# Side-chain preferences at a nanobody interface with HlyU

An arginine projecting from a helix is the most distinctive residue of this site on HlyU, a bacterial transcriptional activator. Its charged tip can pair with an acid, while its long stem offers a surface for packing. The binder is a 122-residue nanobody, and both chains are numbered sequentially, not by an antibody scheme. No binding measurements enter this account; every structure and every effect is predicted.

Target sequence: MLKKLFSGLLGGGREADAAKPQKEREAVEYKGFLIVPAPQAANGQYRVSGWIRKPGDDGQMRERRFERSDVVPGEDACVALTVSKSQRYIDDIGEAMFEQAH

Starting nanobody: QVQLVESGGGLVQAGGSLRLSCAASGFTFSDSAVAWFRRAPGKEREFVAAITWNGANTFYTDSVKGRFTISRDHAKNTVSLQMNSLRPEDTAVYYCAAERDVDTDLDSVFYWGQGTRVTVSA

Predicted complex (target, then binder):
Amino acid sequence: MLKKLFSGLLGGGREADAAKPQKEREAVEYKGFLIVPAPQAANGQYRVSGWIRKPGDDGQMRERRFERSDVVPGEDACVALTVSKSQRYIDDIGEAMFEQAH
Amino acid sequence: QVQLVESGGGLVQAGGSLRLSCAASGFTFSDSAVAWFRRAPGKEREFVAAITWNGANTFYTDSVKGRFTISRDHAKNTVSLQMNSLRPEDTAVYYCAAERDVDTDLDSVFYWGQGTRVTVSA
């Protein structure tokens, strides 16, 4: 199974219209990006999930869904891990994350 | 073999300080988010503090904010937890946990230390 889950979700924007129950946690600014953790509860633990956002030159907020399969005990621990992994993604991909098909 | 070893625990009076250390062998912390958890007698393990892989952000559970400071030292390959103004309710075994990406699927492997005991007497 290919691990293009983050990229694949970009093409499924029409299917995400009902996905609203995740609680957004306080955003973290990193290198001009906003990381918005939104841990997903899963059987007593929390899965890494959230959004990475940055305003474009036209003033519209660009955003990219960020998810991983990582599950950790405790919501606060999951927030920390989500931020750490998002920062790594930002360092690796930069603004190109908003231009990918997924 | 990958190991995390905690040190610095002990017995201290309320209001005192301790500094815990987590050292890694078998890998380098430079690409790892690191967290401290604790388990008080009869309770489940709870989150205490975390630091991102590059040290840019730190996180604390509410009950320790302003009293505990997490930091990392890349040269020593360690992460530390400075615990000030200790209270009896801070009594617990403190565990270091670190994530390490595996090459495939971008999943993390989580490593846990054996724990170091902290006892805060009234």

Initially, the binder's Asp31, Glu99 and Asp101 form salt bridges with a basic patch on the target helix, Lys85 and Arg88. In CDR2, Thr52, Trp53 and Phe59 lie along the same helix, while CDR3 also reaches the target loop spanning Arg68 to Pro73. Each round modifies the reference, meaning the best design so far.

## CDR3 and CDR1 around the loop and helix

Round 1 puts glycine in place of Asp105 and threonine in place of Val109, both in CDR3, and predicted affinity increases. Neither old residue has a steady contact, whereas Gly105 grazes the target's Ser69 and Thr109 its Asp70 and Val71. These light touches, accompanied by losses elsewhere, hardly explain the gain, although removing an acid near Asp70 may help. Both swaps enter the reference.

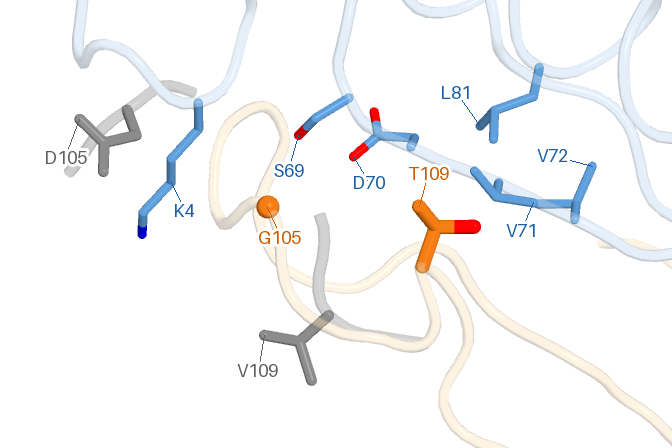
Gly105 and Thr109 near target Ser69 to Val72, with the old binder overlaid on the new pose; old side chains are gray, new ones orange and target residues blue. Throughout, dashed lines are the polar contacts of just the one model drawn; the discussion ignores those that don't recur across predictions.

Round 2 tries glutamate in place of Ser32 in CDR1 and glycine in place of Asp103 in CDR3. The predicted effect is strongly negative. Faint contacts with the target's Arg88 and Lys85, respectively, disappear, which seems too little to account for the drop.

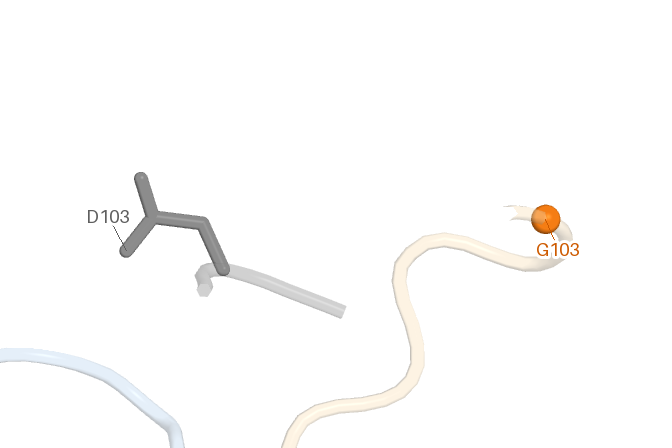
Glycine in place of Asp103, with the old binder overlaid on the new pose.

With aspartate in place of Ala33 and asparagine in place of Thr109, round 3 is predicted to diminish binding sharply. Asp33 turns a light touch on the target's Ser84 into a hydrogen bond, but the binder's Trp53 loses its backbone bond to that serine, and Asn109 leaves the target loop. The new polar contact may come at the expense of CDR2's fit.

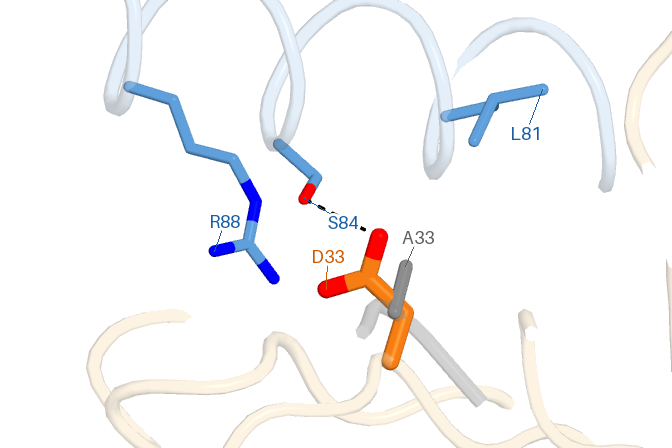
Aspartate in place of Ala33, beside target Leu81, Ser84 and Arg88.

## The helix face and its flanks

Round 4 introduces tryptophan in place of Thr52, threonine in place of Trp53 and tyrosine in place of Glu99; predicted affinity decreases steeply. The variant cannot be placed reliably, so its contacts are unknown. It gives up side chains that cover the target's Ser84 and pair with Lys85, either a plausible cost.

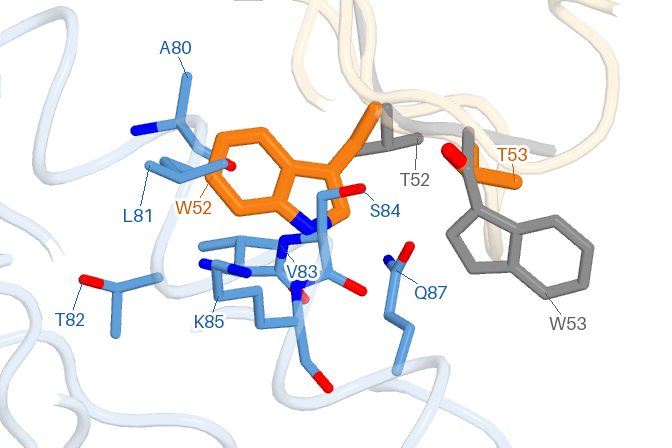
Trp52 and Thr53, overlaid on the earlier pose beside target Ala80 to Lys85 and Gln87.

In round 5, isoleucine in place of Ala33, leucine in place of Phe59 and tryptophan in place of Asp101 have a strongly negative predicted effect. No dependable binding geometry emerges. The reference's Phe59 covers the target's Val79, Ala80 and Val83, a nonpolar patch that leucine may fill less well.

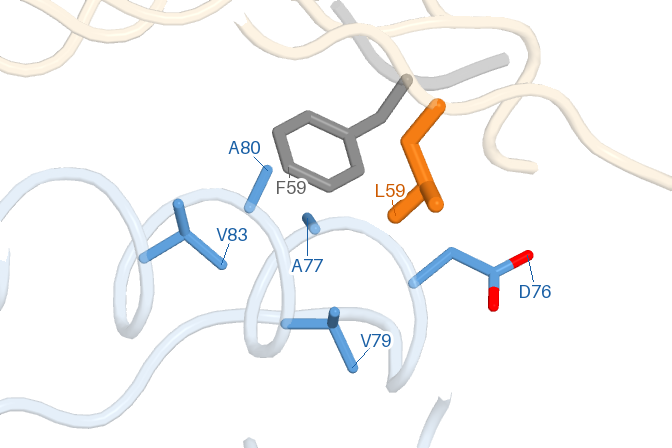
Leucine in place of Phe59, near target Val79, Ala80 and Val83.

Round 6 places leucine at the site of Ala33 and phenylalanine in place of Thr109, and predicted affinity decreases. Light contacts become firmer: Leu33 rests against the target's Ala80, Leu81 and Ser84, and Phe109 against Val72 and Leu81. As in round 3, however, the binder's Phe37, Thr52 and Trp53 lose contacts, suggesting that enlarging position 33 or 109 disturbs its seating.

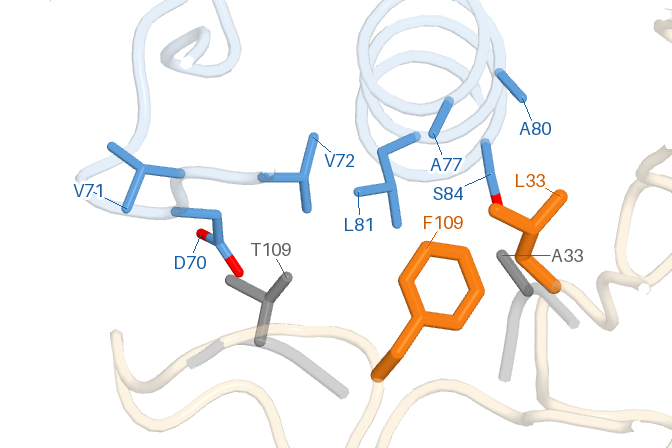
Leu33 and Phe109 with target Val72, Ala80, Leu81 and Ser84.

Round 7 combines tyrosine in place of Ala50, histidine in place of Trp53 and glutamine in place of Asp103, and is predicted to diminish binding greatly. The complex is too uncertain to interpret. Tyrosine might crowd the target's Ala80, which Ala50 just reaches, while histidine offers the helix less surface than tryptophan.

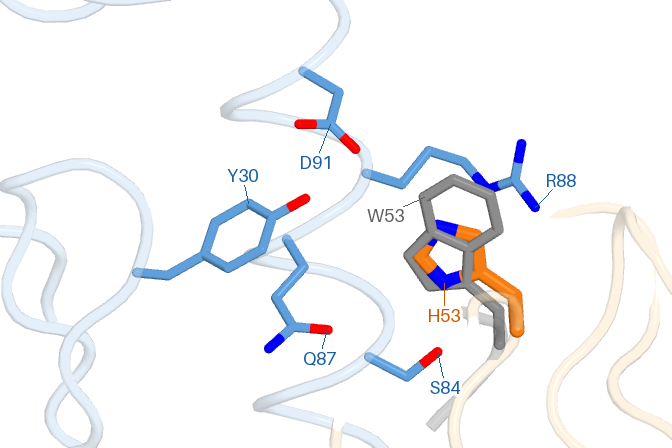
Histidine in place of Trp53, near target Ser84, Gln87 and Arg88.

Round 8 brings tryptophan in place of Asp31, proline in place of Asp103 and isoleucine in place of Phe110. Predicted affinity is essentially unchanged, and the reference stands. Position 31 trades its salt bridge and backbone bond with the target's Arg88 for packing, while the binder's Asp101 takes up the charge pairing, perhaps in compensation. Ile110 preserves the contact with target Val72.

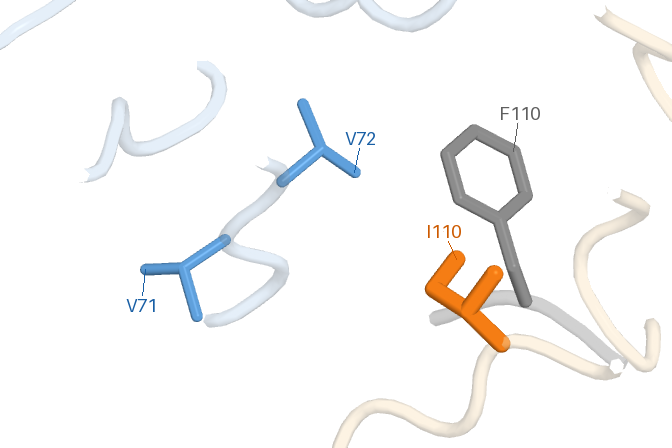
Isoleucine in place of Phe110, beside target Val71 and Val72.

For round 9, with leucine in place of Phe59, threonine in place of Val102 and asparagine in place of Thr109, the predicted effect is strongly negative. No trustworthy pose results. Val102 and Thr109 only skim the target in the reference, so the lost Phe59 ring is a reasonable, though unproven, suspect.

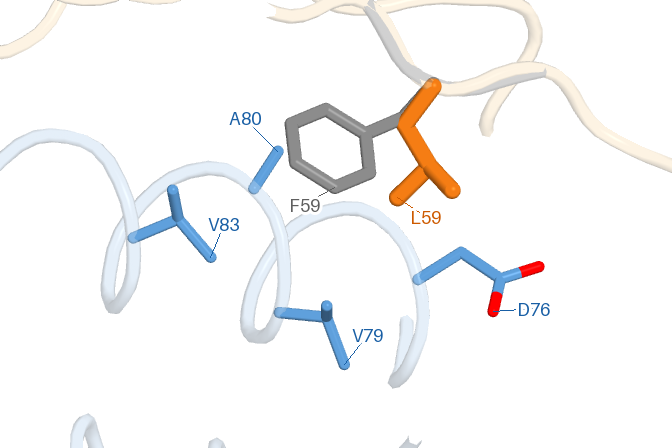
Leu59, overlaid on the earlier pose near target Asp76, Val79, Ala80 and Val83.

## The basic patch and neighbouring CDR2 contacts

Round 10 puts threonine in place of Asp31 and aspartate in place of Glu99, a pair predicted to boost binding. Thr31 lies against the target's Arg88 instead of bonding with it, and the binder's Asp101 regains its salt bridge to that arginine. The shorter Asp99 still reaches target Leu81 and Lys85, while in CDR2 Thr52 shifts from target Gln87 to Val83 and Trp53 gains a hydrogen bond to Gln87. The acids may now be better distributed over the basic patch. Both swaps are carried forward.

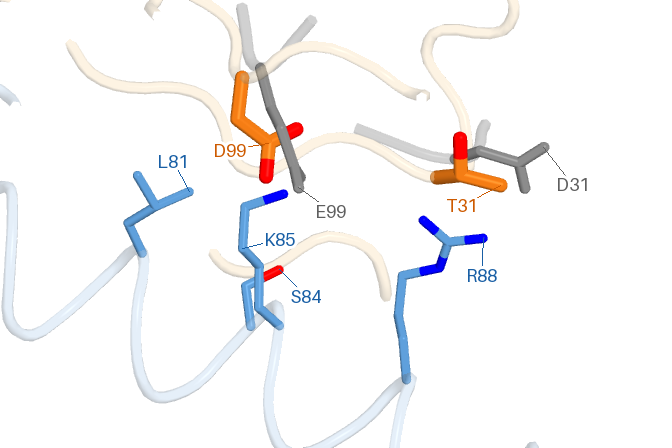
Asp99 and Thr31 with target Leu81, Ser84, Lys85 and Arg88.

Round 11 tests phenylalanine in place of Asn54, glycine in place of Ser108 and serine in place of Thr109; predicted affinity decreases markedly. Positions 54 and 109 lose their faint contacts, and Gly108 holds the target's Asp70 through a backbone bond alone, without serine's packing. The binder's Trp53 also releases target Ser84, so the grip appears to loosen on both loop and helix.

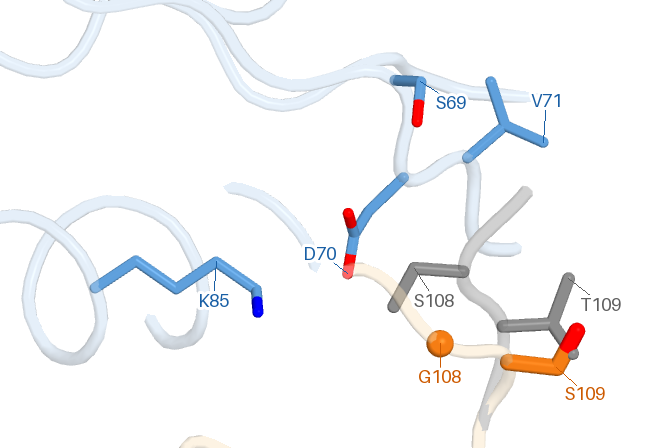
Gly108 and Ser109 near target Ser69, Asp70, Val71 and Lys85.

In round 12, methionine in place of Trp53, leucine in place of Asp99 and tryptophan in place of Leu106 are predicted to diminish binding severely. Met53 retains the backbone bond to the target's Ser84 but none of the ring's packing. Leu99 still meets target Leu81 but cannot pair with Lys85. New contact between Trp106 and target Arg68 apparently fails to compensate.

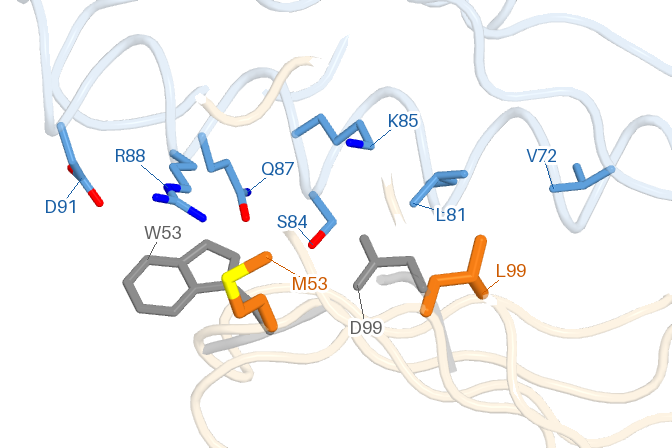
Met53 and Leu99 with target Leu81, Ser84, Lys85 and Arg88.

Round 13 uses tyrosine in place of Thr52 and histidine in place of Trp53, with a strongly negative predicted effect. The binder finds no convincing position. Thr52 sits against the target's Val83 and Ser84 in the reference, where a ring may not fit.

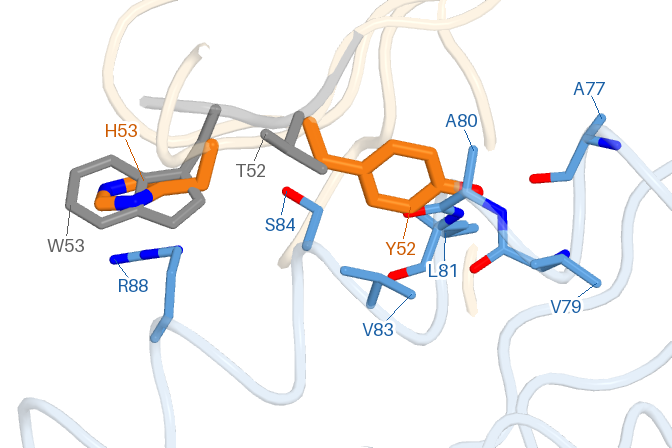
Tyr52 and His53, overlaid on the earlier pose near target Val83, Ser84 and Arg88.

With phenylalanine in place of Thr52 and threonine in place of Trp53, round 14 also sees predicted affinity decrease steeply. The pose is again unresolved. As in rounds 4 and 13, an aromatic ring at position 52 seems unable to stand in for tryptophan at 53.

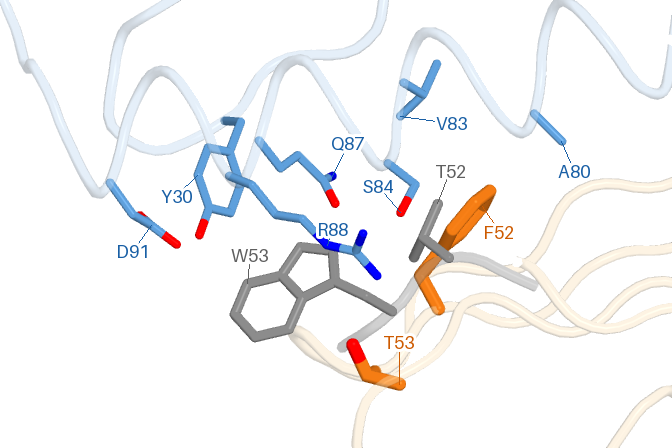
Phe52 and Thr53 near target Val83, Ser84, Gln87 and Arg88.

## CDR3 and the surroundings of the target's Arg88

Round 15 introduces glycine in place of Leu106 and valine in place of Phe110. The predicted effect is neutral, and neither swap is kept. The pose shifts: whereas Leu106 brushes the target's Ser69, Gly106 makes a backbone bond to Lys85, and nearby CDR3 residues engage target Arg68, Arg88 and Asp92. Val110 keeps target Val72 but loses Pro73 and Leu81, which Phe110 covers in the current reference, so gains and losses may cancel.

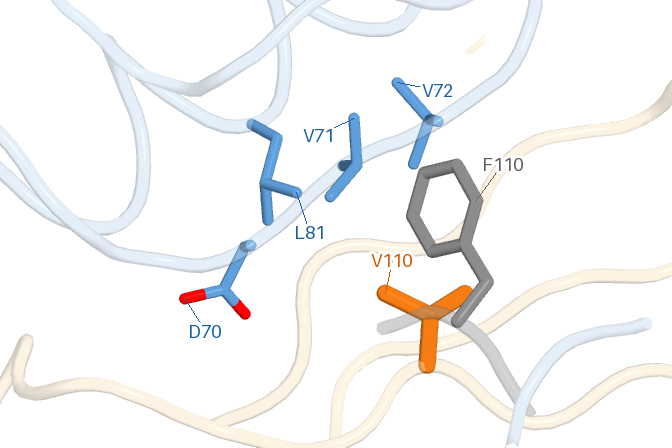
Val110 near target Val72 and Leu81, with the old binder overlaid on the new pose.

Round 16 combines phenylalanine in place of Thr31, asparagine in place of Trp53 and leucine in place of Gly105, and is predicted to diminish binding substantially. Phe31 and Asn53 both still lie against the target's Arg88, adding hydrogen bonds to Arg88 and Ser84 respectively, so the contacts explain little. Possible costs are the missing indole surface and the backbone bond to target Ser69 that Gly105 makes and Leu105 lacks.

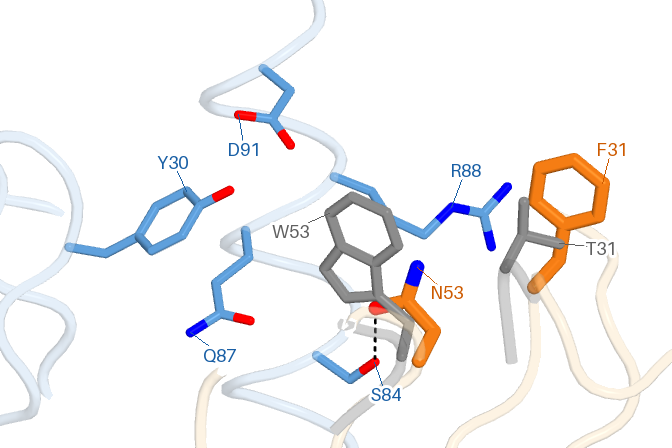
Asn53 and Phe31 near target Tyr30, Ser84, Gln87 and Arg88.

In round 17, with aspartate in place of Thr31, glycine in place of Leu106 and valine in place of Phe110, predicted affinity decreases. Asp31 recovers its salt bridge to the target's Arg88 as the binder's Asp101 loses its own, and Gly106 and Val110 merely graze the target loop. Only position 31 differs from round 15, so threonine is preferred in this background, perhaps because the acids compete for the arginine.

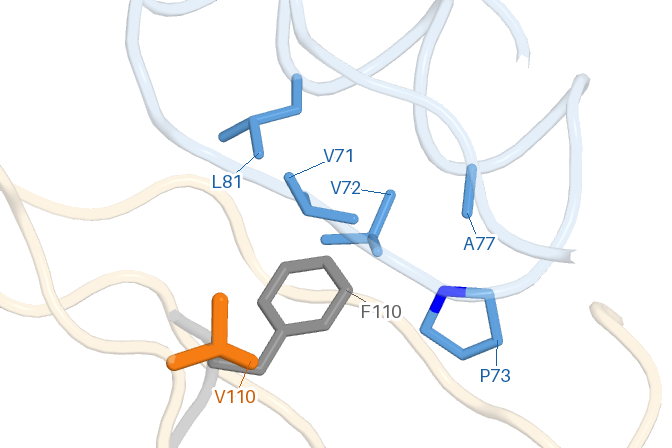
Valine in place of Phe110, near target Val71, Val72, Pro73 and Leu81.

Round 18 puts proline in place of Thr104, glycine in place of Leu106 and isoleucine in place of Phe110, and the predicted effect is positive. Where Thr104 has no stable partner, Pro104 nestles against the target's Arg88 and Asp92. Gly105 and Gly106 form backbone bonds to target Arg68 and Lys85, Asp107 bonds to target Ser69, and Ile110 retains only the Val72 contact. Proline may steady a turn that glycine permits, although its contribution cannot be separated from isoleucine's. All three swaps are kept.

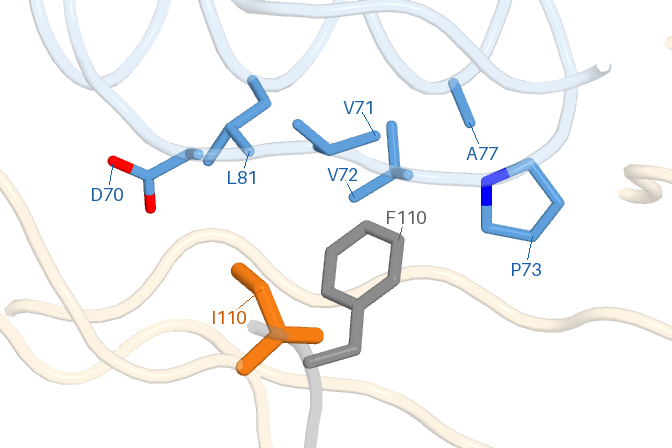
Isoleucine in place of Phe110, near target Val72, Pro73 and Leu81.

## The interface as a whole

The round 18 design is the best overall, with predicted binding far stronger than at the start. It carries Thr31, Asp99, Pro104, Gly105, Gly106, Thr109 and Ile110.

Final nanobody: QVQLVESGGGLVQAGGSLRLSCAASGFTFSTSAVAWFRRAPGKEREFVAAITWNGANTFYTDSVKGRFTISRDHAKNTVSLQMNSLRPEDTAVYYCAADRDVDPGGDSTIYWGQGTRVTVSA

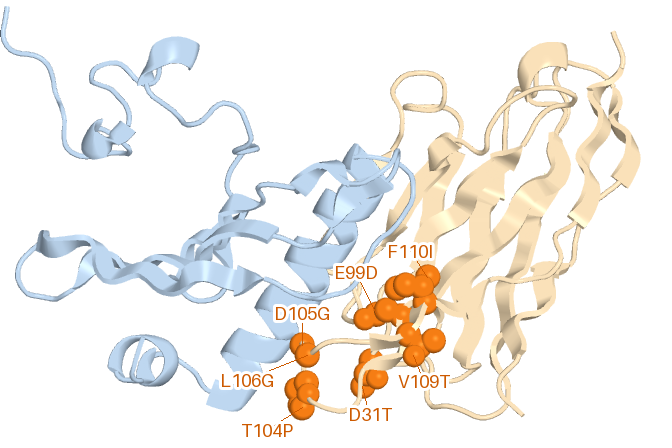
The final complex, with the target pale blue, the binder pale orange and side chains that differ from the start as orange spheres.

Along the target helix, the predictions favor aromatic cover: Trp53 over Ser84 and Arg88, and Phe59 over Val79, Ala80 and Val83, with compact residues at binder positions 33, 50 and 52. The framework's Phe37, Phe47 and Trp112 extend this surface, although none is varied. At the basic patch, they favor acids at binder positions 99 and 101, facing the target's Lys85 and Arg88, and a neutral threonine at 31. In CDR3, they favor proline followed by two glycines at 104 to 106, polar residues at 107 and 108 for the target's Ser69 and Asp70, and a hydrophobic side chain at 110 for its Val72.

The predictions disfavor every design that replaces Trp53 or Phe59, enlarges position 33, 50 or 52, or removes the acid at 99. Because those swaps always come with others, they are patterns to avoid rather than individually established causes.